# Changing a minibinder against a bacterial redoxin domain protein

A tryptophan in a short strand is the landmark of this site on a bacterial redoxin domain-containing protein. The binder was a 64-residue miniprotein. Every structure and binding outcome described here was predicted by computation, and none was measured in an assay.

Target sequence: MDRSAGDDRLGVAAPPFRFDAWLNSEPLSLEALEGRVVLVRWWTDTCPFCASSAPALRALHEEYAEDGLTLIGVFHPKAGREDPLDVARVQRAVEAREFRFPIAIDWNWRTGNLKDWWLTGPDRPATSVTFILDKSGVIRFVHPGMEYHDDGSGPHATCASDMGRIRAAIERLLAE

Starting binder: MSEETRRLRREAAALRAEWAAENGRPPKVVYIPVDDGSPVAVLLDPDRRQPLLDRAVELHDRGR

Computed backbone of the complex, before any changes:
Amino acid sequence: MDRSAGDDRLGVAAPPFRFDAWLNSEPLSLEALEGRVVLVRWWTDTCPFCASSAPALRALHEEYAEDGLTLIGVFHPKAGREDPLDVARVQRAVEAREFRFPIAIDWNWRTGNLKDWWLTGPDRPATSVTFILDKSGVIRFVHPGMEYHDDGSGPHATCASDMGRIRAAIERLLAE
Amino acid sequence: MSEETRRLRREAAALRAEWAAENGRPPKVVYIPVDDGSPVAVLLDPDRRQPLLDRAVELHDRGR
């Protein structure tokens, strides 16, 4: 997977939020989040690979929320995306993963927010992208959709390295 | 704000208040933007949510 995928977004102001629904939070806007570092991760309930990124998201929220990080998990359906918005499905996925940070729903992601943020660019390897925004809403880090977590054993060495890069980016941006 | 949206907000608020009285705490909710982006908060109680949720989603889809 090309780890430079998403470099074209570095230094670009994030597009406005136009999500379909919110869990765990009232709707947020980038204007209201000025002064905070923001991590935005697209995720879905049907992504099964080597180790779940769910523990990584919980850890980042727990470690940095009080220091000025807002983490937003953006649900986007891969299976069943032609069906009407299914809040119960998203709620079940959120509860199963014990996500307590703000959850947005990008149900029509192919024509909605993920398109604006990601899909208009070249050769994207996945839809489960992570963006980290500085305190002014500018994209400063992109993880193009592979997993990240603290377990670096065996085939997961890249996942642990990526988790370390994500933490370093958050800490750098919080210090600015 | 449309009269349909006003009725939905009143009904959603009434059910949230009823649930809170029964359970001693506010219910969890989903926020669905309707009309010009203003949200409706629909309680997530599986026994009561679906009719209100269906109406909120329909209003959201019309305003999109």

In the starting model, the binder's first strand lay along the target's strand from Asp20 to Leu23, with a backbone hydrogen bond between binder Tyr31 and target Trp22. The binder's second helix reached the target's Leu85, Val87 and Gln91. Each mutant was made from the best design so far, called the template, and compared with it. Residues belong to the binder unless identified as the target's.

## 1. Y31R + I32M

Both changes fell in the first strand. Besides its backbone bond, Tyr31 rested against the target's Ser25, Glu26 and Pro27, while Ile32 met the target's Ala21. The mutant ranked far worse, and no reliable binding position emerged. Two flexible side chains may have replaced the ring and the branched residue poorly, but their effects could not be separated.

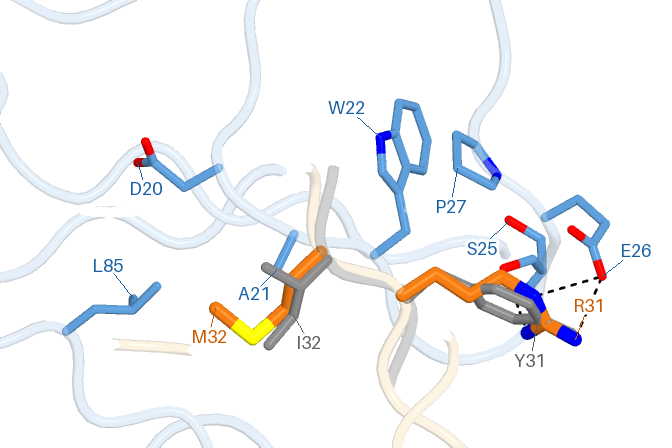
Y31R + I32M near the target's Ala21, Trp22 and Pro27, with old side chains in gray, new ones in orange and target residues in blue. Throughout, dashed lines are the polar contacts of just the one model drawn; only those that persist from model to model count as bonds in the text.

## 2. P33Q

Pro33, just past the strand, only grazed the target's Phe19, Asp20 and Ala21. This mutant ranked better and became the template.

Gln33 formed a backbone hydrogen bond with the target's Asp20. Proline lacks a backbone NH and restricts the chain, so replacing it probably let the strand pairing extend. His60 and Asp61 gained contact with the target's Leu85 and Pro84, respectively. Leu44 lost the target's Leu23, and Arg49 lost the target's Ala88 and its hydrogen bond to Gln91.

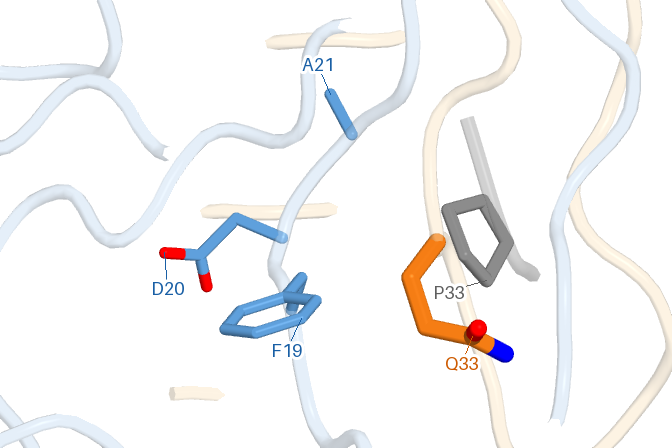
P33Q beside the target's Phe19, Asp20 and Ala21.

## 3. V29P + I32F + L44I

Val29 brushed the target's Trp22 and Leu23, and Ile32 lightly met the target's Asp20, Ala21, Leu85 and Val87. Leu44, in a loop, lay against the target's Gln91. The calculation strongly disfavored the combination.

Phe32 made fuller contact with the target's Ala21, Leu85 and Val87, and Ile44 kept the contact of Leu44, but His60 and Asp61 lost their recent gains. The larger ring may have displaced the second helix, or the proline may have distorted the strand.

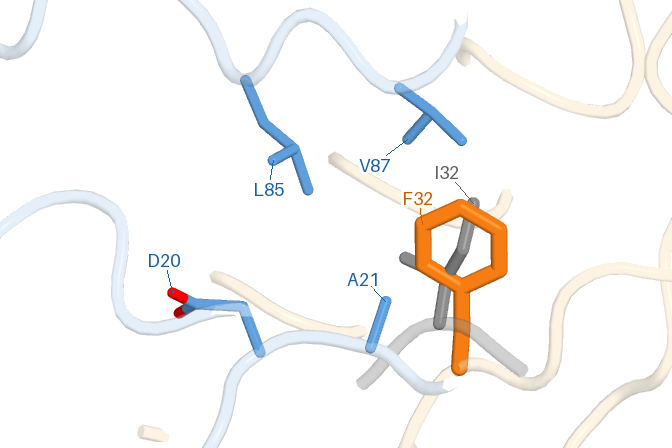
I32F among the target's Asp20, Ala21, Leu85 and Val87.

## 4. A12L + E18R + D61R

Ala12 and Glu18, in the first helix, had no consistent contact with the target. Asp61, in the second, sat against the target's Pro84. The mutant was a better predicted binder, and all three changes entered the template.

Leu12 and Arg18 also made no lasting contact, and Arg61 only skimmed the target's Pro84. Ile32 settled onto the target's Leu85 as His60 left it. The contacts did not clearly explain the gain, though added positive charge might suit a site with several acidic residues nearby.

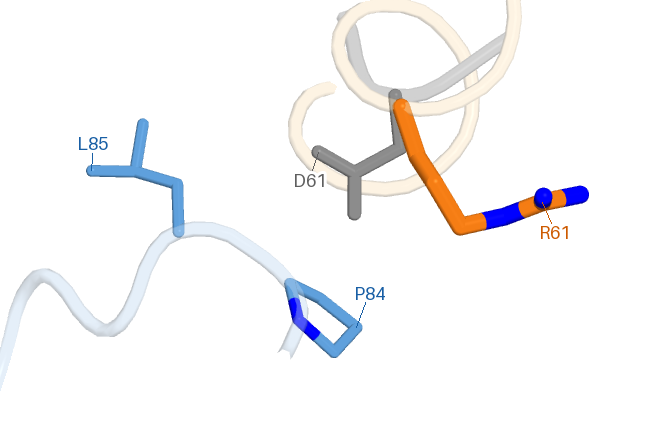
D61R near the target's Pro84 and Leu85.

## 5. I32V + P39I + R61K

Ile32 now leaned on the target's Leu85, the loop residue Pro39 lay against the target's Pro27, and Arg61 was at the edge of the target's Pro84. The mutant ranked far worse, with no dependable model of the complex. Shortening residue 32 and removing a loop-stiffening proline could both have contributed.

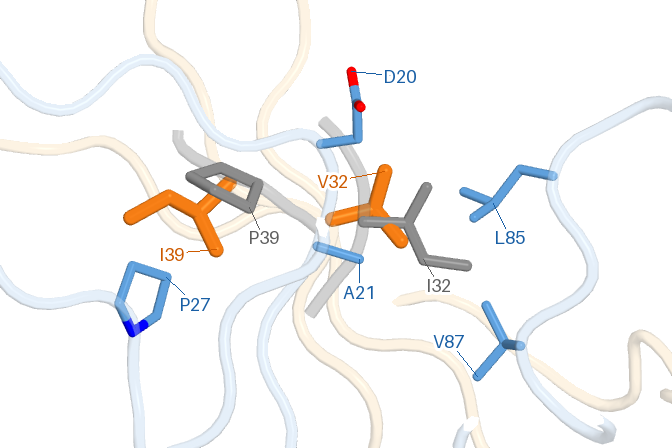
I32V + P39I with the target's Asp20, Ala21, Pro27, Leu85 and Val87.

## 6. Y31L + I32Y + Q33I

These consecutive positions held the backbone bonds to the target's Trp22 and Asp20, along with contacts to its Ser25 to Pro27 loop and Leu85. The result was a much poorer predicted binder that could not be placed with confidence. Backbone bonds remained chemically possible, suggesting that the side chains along this stretch also had to fit.

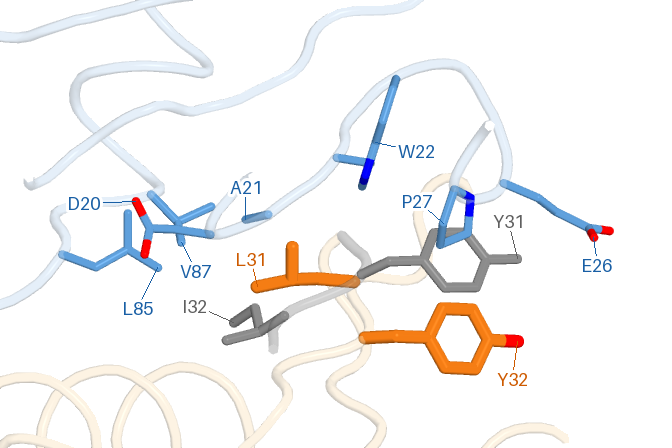
Y31L + I32Y, laid onto the earlier design's pose, near the target's Ala21, Trp22, Pro27 and Leu85.

## 7. L44M + L53F + R61A

Leu44 touched the target's Gln91, Leu53 in the second helix touched the target's Val87, and Arg61 was in slight contact with the target's Pro84. This set was heavily disfavored, and its placement on the target was uncertain. Phenylalanine may have been too bulky at position 53, although it was never tested alone.

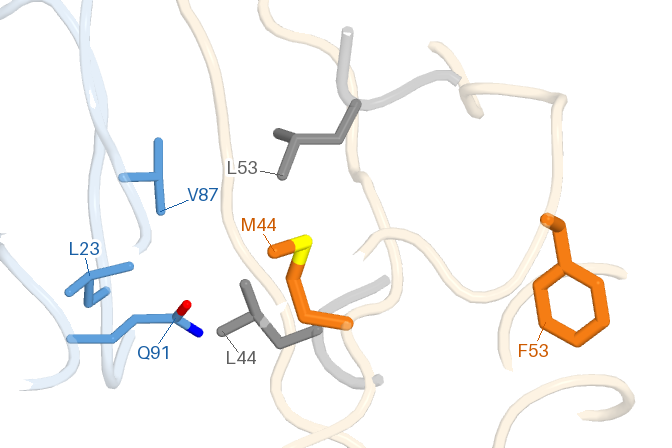
L44M + L53F near the target's Leu23, Val87 and Gln91.

## 8. H60R

His60, near the end of the second helix, lay against the target's Asp20 and hydrogen-bonded to it. The single change ranked far worse.

Arg60 stayed against that aspartate and formed a salt bridge with it, while Ile32 lost the target's Leu85. The long side chain may have fitted poorly where the compact histidine had sat. An apparently attractive charge pair was not enough to improve the prediction.

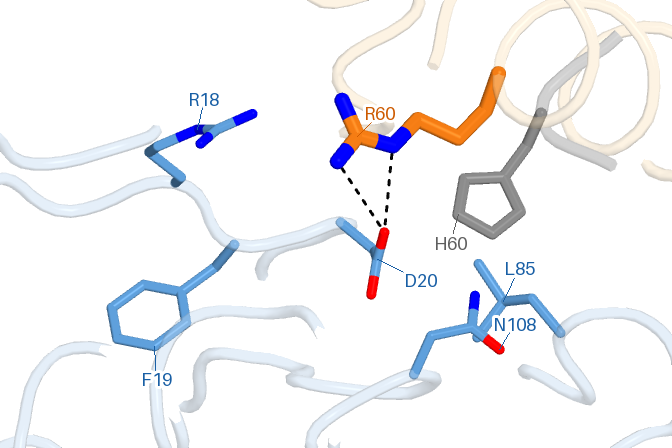
H60R with the target's Arg18, Phe19, Asp20, Leu85 and Asn108.

## 9. Y31E + L44A

Tyr31 covered the target's Ser25 to Pro27 loop, and Leu44 met the target's Gln91. The calculation strongly disfavored the pair and found no convincing arrangement. Both changes removed nonpolar surface, and Glu31 would have brought a negative charge close to the target's Glu26, which may have added to the cost.

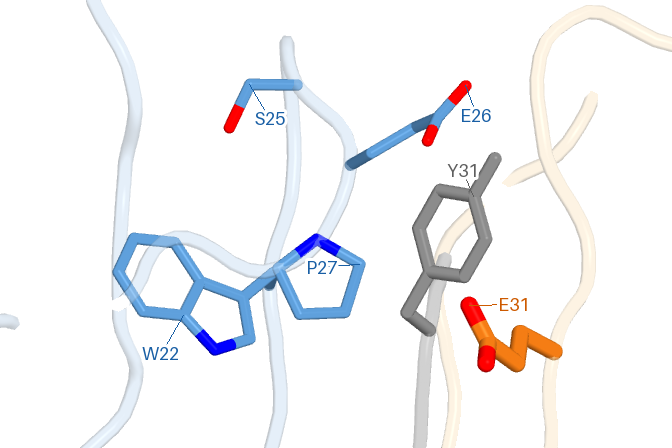
Y31E, laid onto the earlier design's pose, beside the target's Trp22, Ser25, Glu26 and Pro27.

## 10. V29A + I32Y

In the first strand, Val29 had marginal contact with the target's Trp22 and Leu23, and Ile32 rested on the target's Leu85. This was a far poorer predicted binder, without a trustworthy pose. The tyrosine was the likelier cause, since it put a large ring with a polar tip beside an aliphatic patch.

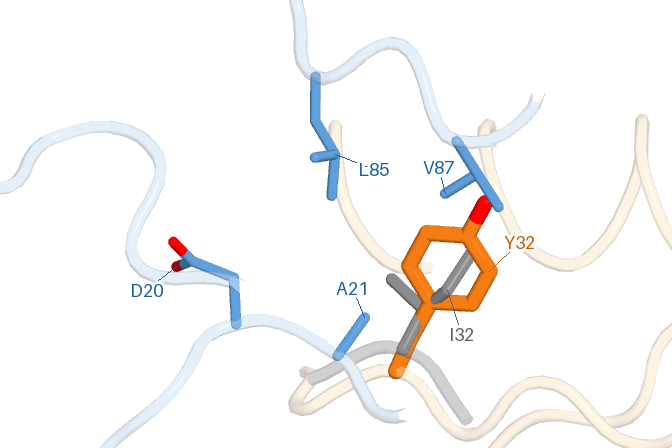
I32Y near the target's Asp20, Ala21, Leu85 and Val87.

## 11. L44H

Leu44 lay against the target's Gln91, close to its Leu23 and Val87. The mutant ranked worse.

His44 still reached the target's Gln91, but Leu53 lost the target's Val87, and His60 replaced Ile32 against the target's Leu85. A flat, polar ring probably suited this largely nonpolar corner less well than leucine, disturbing the neighboring contacts.

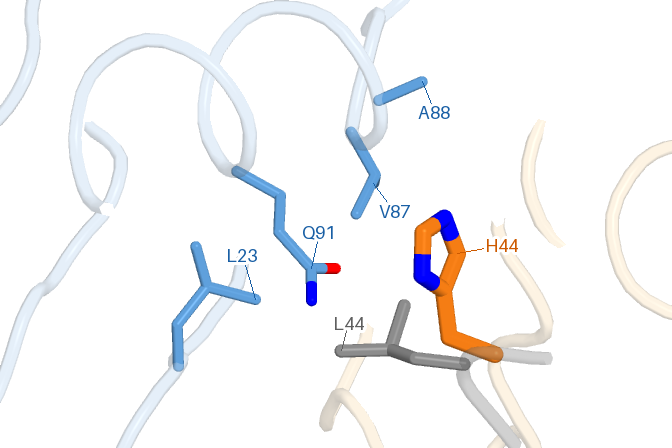
L44H among the target's Leu23, Val87, Ala88 and Gln91.

## 12. I32L + Q33N + L44V

Ile32, Gln33 and Leu44 contacted the target's Leu85, Asp20 and Gln91, respectively, and each was exchanged for a close chemical relative. The mutant ranked far worse, and its binding position was unresolved. Shape may have mattered as much as chemical class: leucine, for example, lacks the branch next to the backbone that suits isoleucine to a strand.

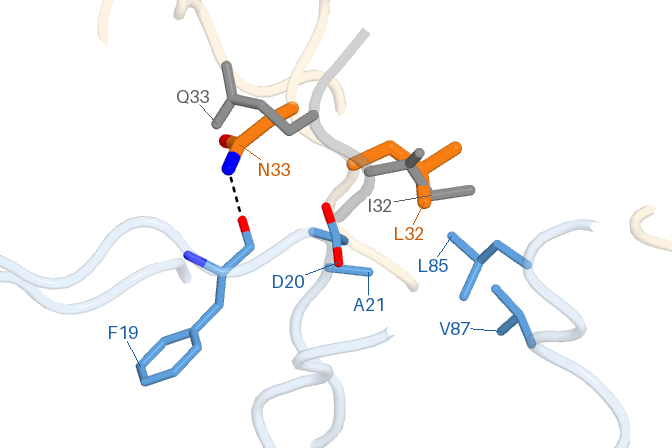
I32L + Q33N near the target's Phe19, Asp20, Ala21, Leu85 and Val87.

## 13. L44Y + V57L + R64Q

Leu44 met the target's Gln91, and Val57 in the second helix met the target's Leu85. The terminal Arg64, initially paired with the target's Asp20, by now lay against its Asn108. The calculation disfavored this mutant.

Gln64 hydrogen-bonded to the target's Asn108 and Leu57 kept the target's Leu85, but Tyr44 only grazed the target's Val87 and Gln91. His60 again took over Ile32's contact. The looser fit at position 44 may have outweighed the new hydrogen bond.

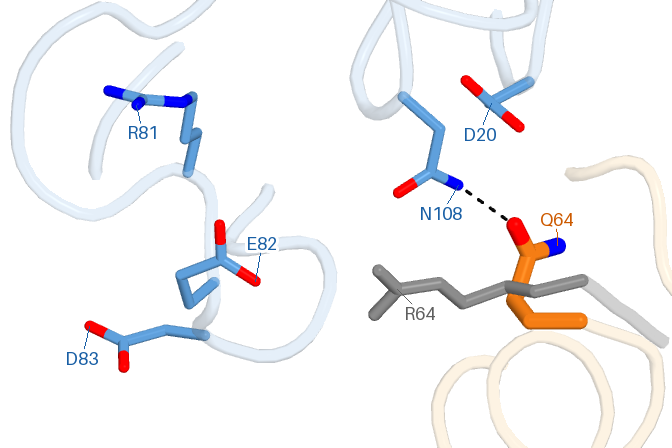
R64Q with the target's Asp20, Arg81, Glu82, Asp83 and Asn108.

## 14. Y31R + H60R

Tyr31 lay over the target's Ser25 to Pro27 loop, and His60 hydrogen-bonded to the target's Asp20. With arginine at both positions, the design was a much poorer predicted binder and had no well-defined placement. H60R had been very costly alone, so the result said little about Y31R itself.

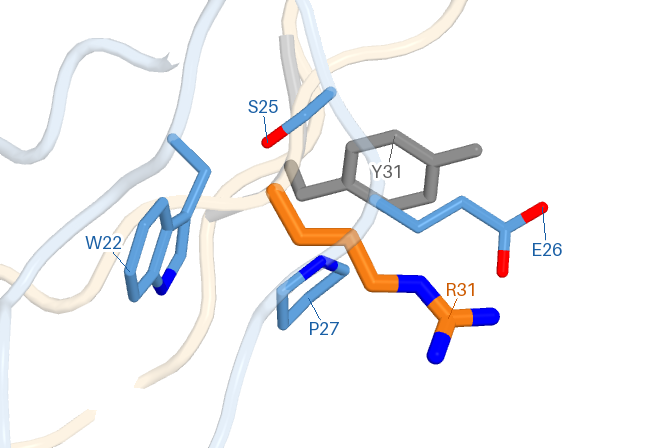
Y31R, laid onto the earlier design's pose, next to the target's Trp22, Ser25, Glu26 and Pro27.

## 15. L12A + L15Q + L44I

Leu12 and Leu15, in the first helix, made no regular contact with the target, while Leu44 touched its Gln91. The mutant ranked about level with the template, which was retained.

Ile44 preserved that contact, and His60 replaced Ile32 against the target's Leu85. That exchange was therefore not always accompanied by a penalty. Isoleucine seemed tolerable at position 44, pointing toward V29P or I32F as the problem in mutant 3.

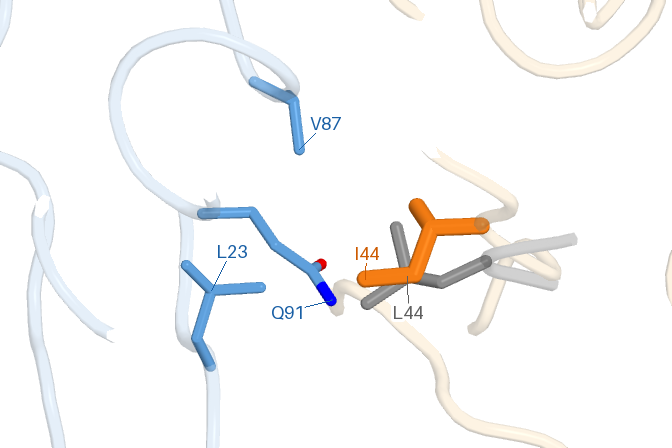
L44I near the target's Leu23, Val87 and Gln91.

## 16. V29A + R49S

Val29 only brushed the target's Trp22 and Leu23, and Arg49 in the second helix no longer had a persistent target contact. The calculation favored the mutant, and it became the template.

Ala29 kept the same faint contacts and Ser49 made no steady ones, but Leu44 regained the target's Leu23. Smaller side chains may have let the loop settle closer, though neither change could be credited alone. The presence of V29A here also strengthened the case against I32Y in mutant 10.

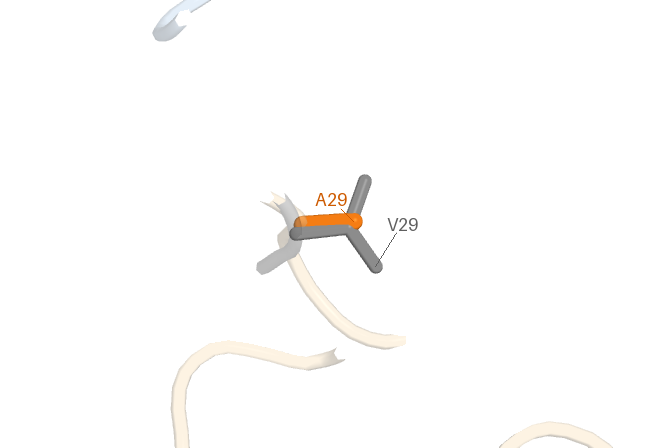
V29A, with no target residue close enough to be drawn.

## 17. L44A + V57I + R64K

Leu44 now spanned the target's Leu23 and Gln91, Val57 rested on the target's Leu85, and Arg64 met the target's Asn108. The mutant was a poorer predicted binder.

Lys64 formed a salt bridge with the target's Asp20, but Ala44 scarcely reached the target's Gln91, and Ile57 only skimmed the target's Pro84, Leu85 and Val87. Ile32 shifted from the target's Leu85 to its Val87, and His60 moved onto that leucine. The salt bridge apparently did not make up for the looser nonpolar contacts.

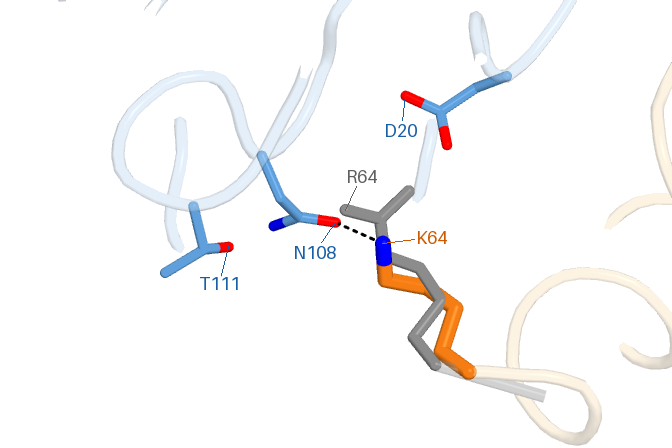
R64K near the target's Asp20, Asn108 and Thr111.

## 18. H60F + R61V + R64H

At the binder's C-terminal end, His60 hydrogen-bonded to the target's Asp20, Arg61 grazed its Pro84, and Arg64 lay against its Asn108. The combination ranked worse.

Phe60 contacted the target's Asp20 and Leu85, and Val61 sat more firmly on the target's Pro84, while His64 made only faint contact with the target's Asp20 and Asn108. Phenylalanine cannot supply histidine's hydrogen bond, and leaving the aspartate without that partner was one plausible cost.

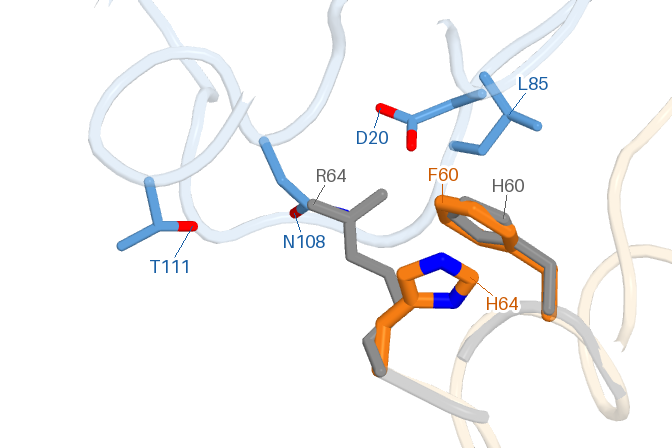
H60F + R64H with the target's Asp20, Leu85, Asn108 and Thr111.

## 19. I32V

Ile32 reached from the first strand to the target's Leu85. The calculation disfavored this single change.

Val32 made only glancing contact with the target's Asp20, Ala21 and Leu85. Valine keeps isoleucine's branching but is one carbon shorter, so lost reach was the likely explanation.

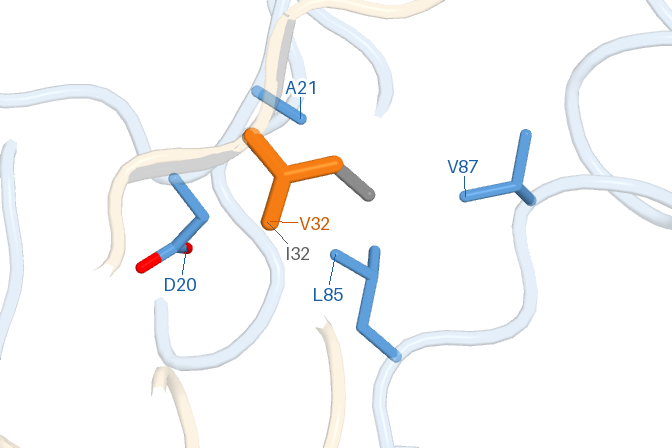
I32V among the target's Asp20, Ala21, Leu85 and Val87.

## The best design and what the target wants

Mutant 16 was the best overall, carrying A12L + E18R + V29A + P33Q + R49S + D61R. It ranked far better than the starting binder, and its interface was predicted with confidence.

Final binder: MSEETRRLRRELAALRARWAAENGRPPKAVYIQVDDGSPVAVLLDPDRSQPLLDRAVELHRRGR

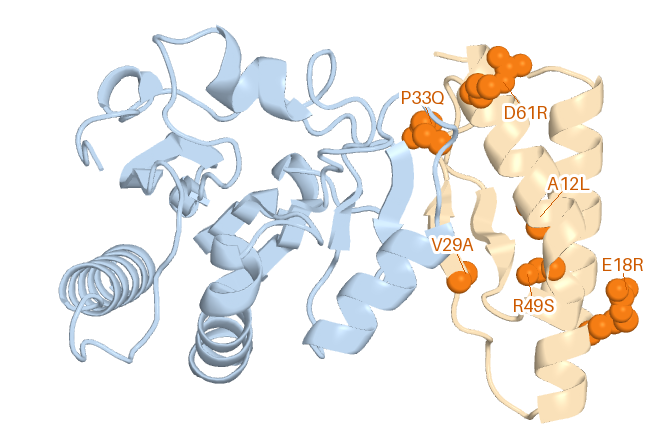
The final complex, with the target in pale blue, the binder in pale orange and side chains that differ from the start as orange spheres.

The predictions favored a binder strand paired with the target's backbone, through Tyr31 to target Trp22 and Gln33 to target Asp20. Position 33 did better with glutamine than proline, probably because of its freer backbone. Tyr31 and Pro39 supplied rings against the target's Pro27. Every mutant replacing either ranked far worse, although all carried other changes.

Beside the strand, the predictions favored medium-sized aliphatic side chains: Val30 against the target's Leu23 and Val87, Ile32 and Val57 against its Leu85, Leu53 against its Val87, and Leu44 against its Leu23 and Gln91. Position 32 appeared especially particular, since no mutant with a shorter, larger or differently branched residue there matched its template. Position 44 seemed to accept isoleucine but did worse with histidine.

At the rim, the calculation preferred a compact hydrogen-bonding histidine at position 60 for the target's Asp20, while Arg64 rested on the target's Asn108. The predictions argued against arginine at position 60, against aromatic rings at the aliphatic positions 32, 44 and 53 (mostly tested in combinations), and against giving up close nonpolar fit for an extra salt bridge or hydrogen bond.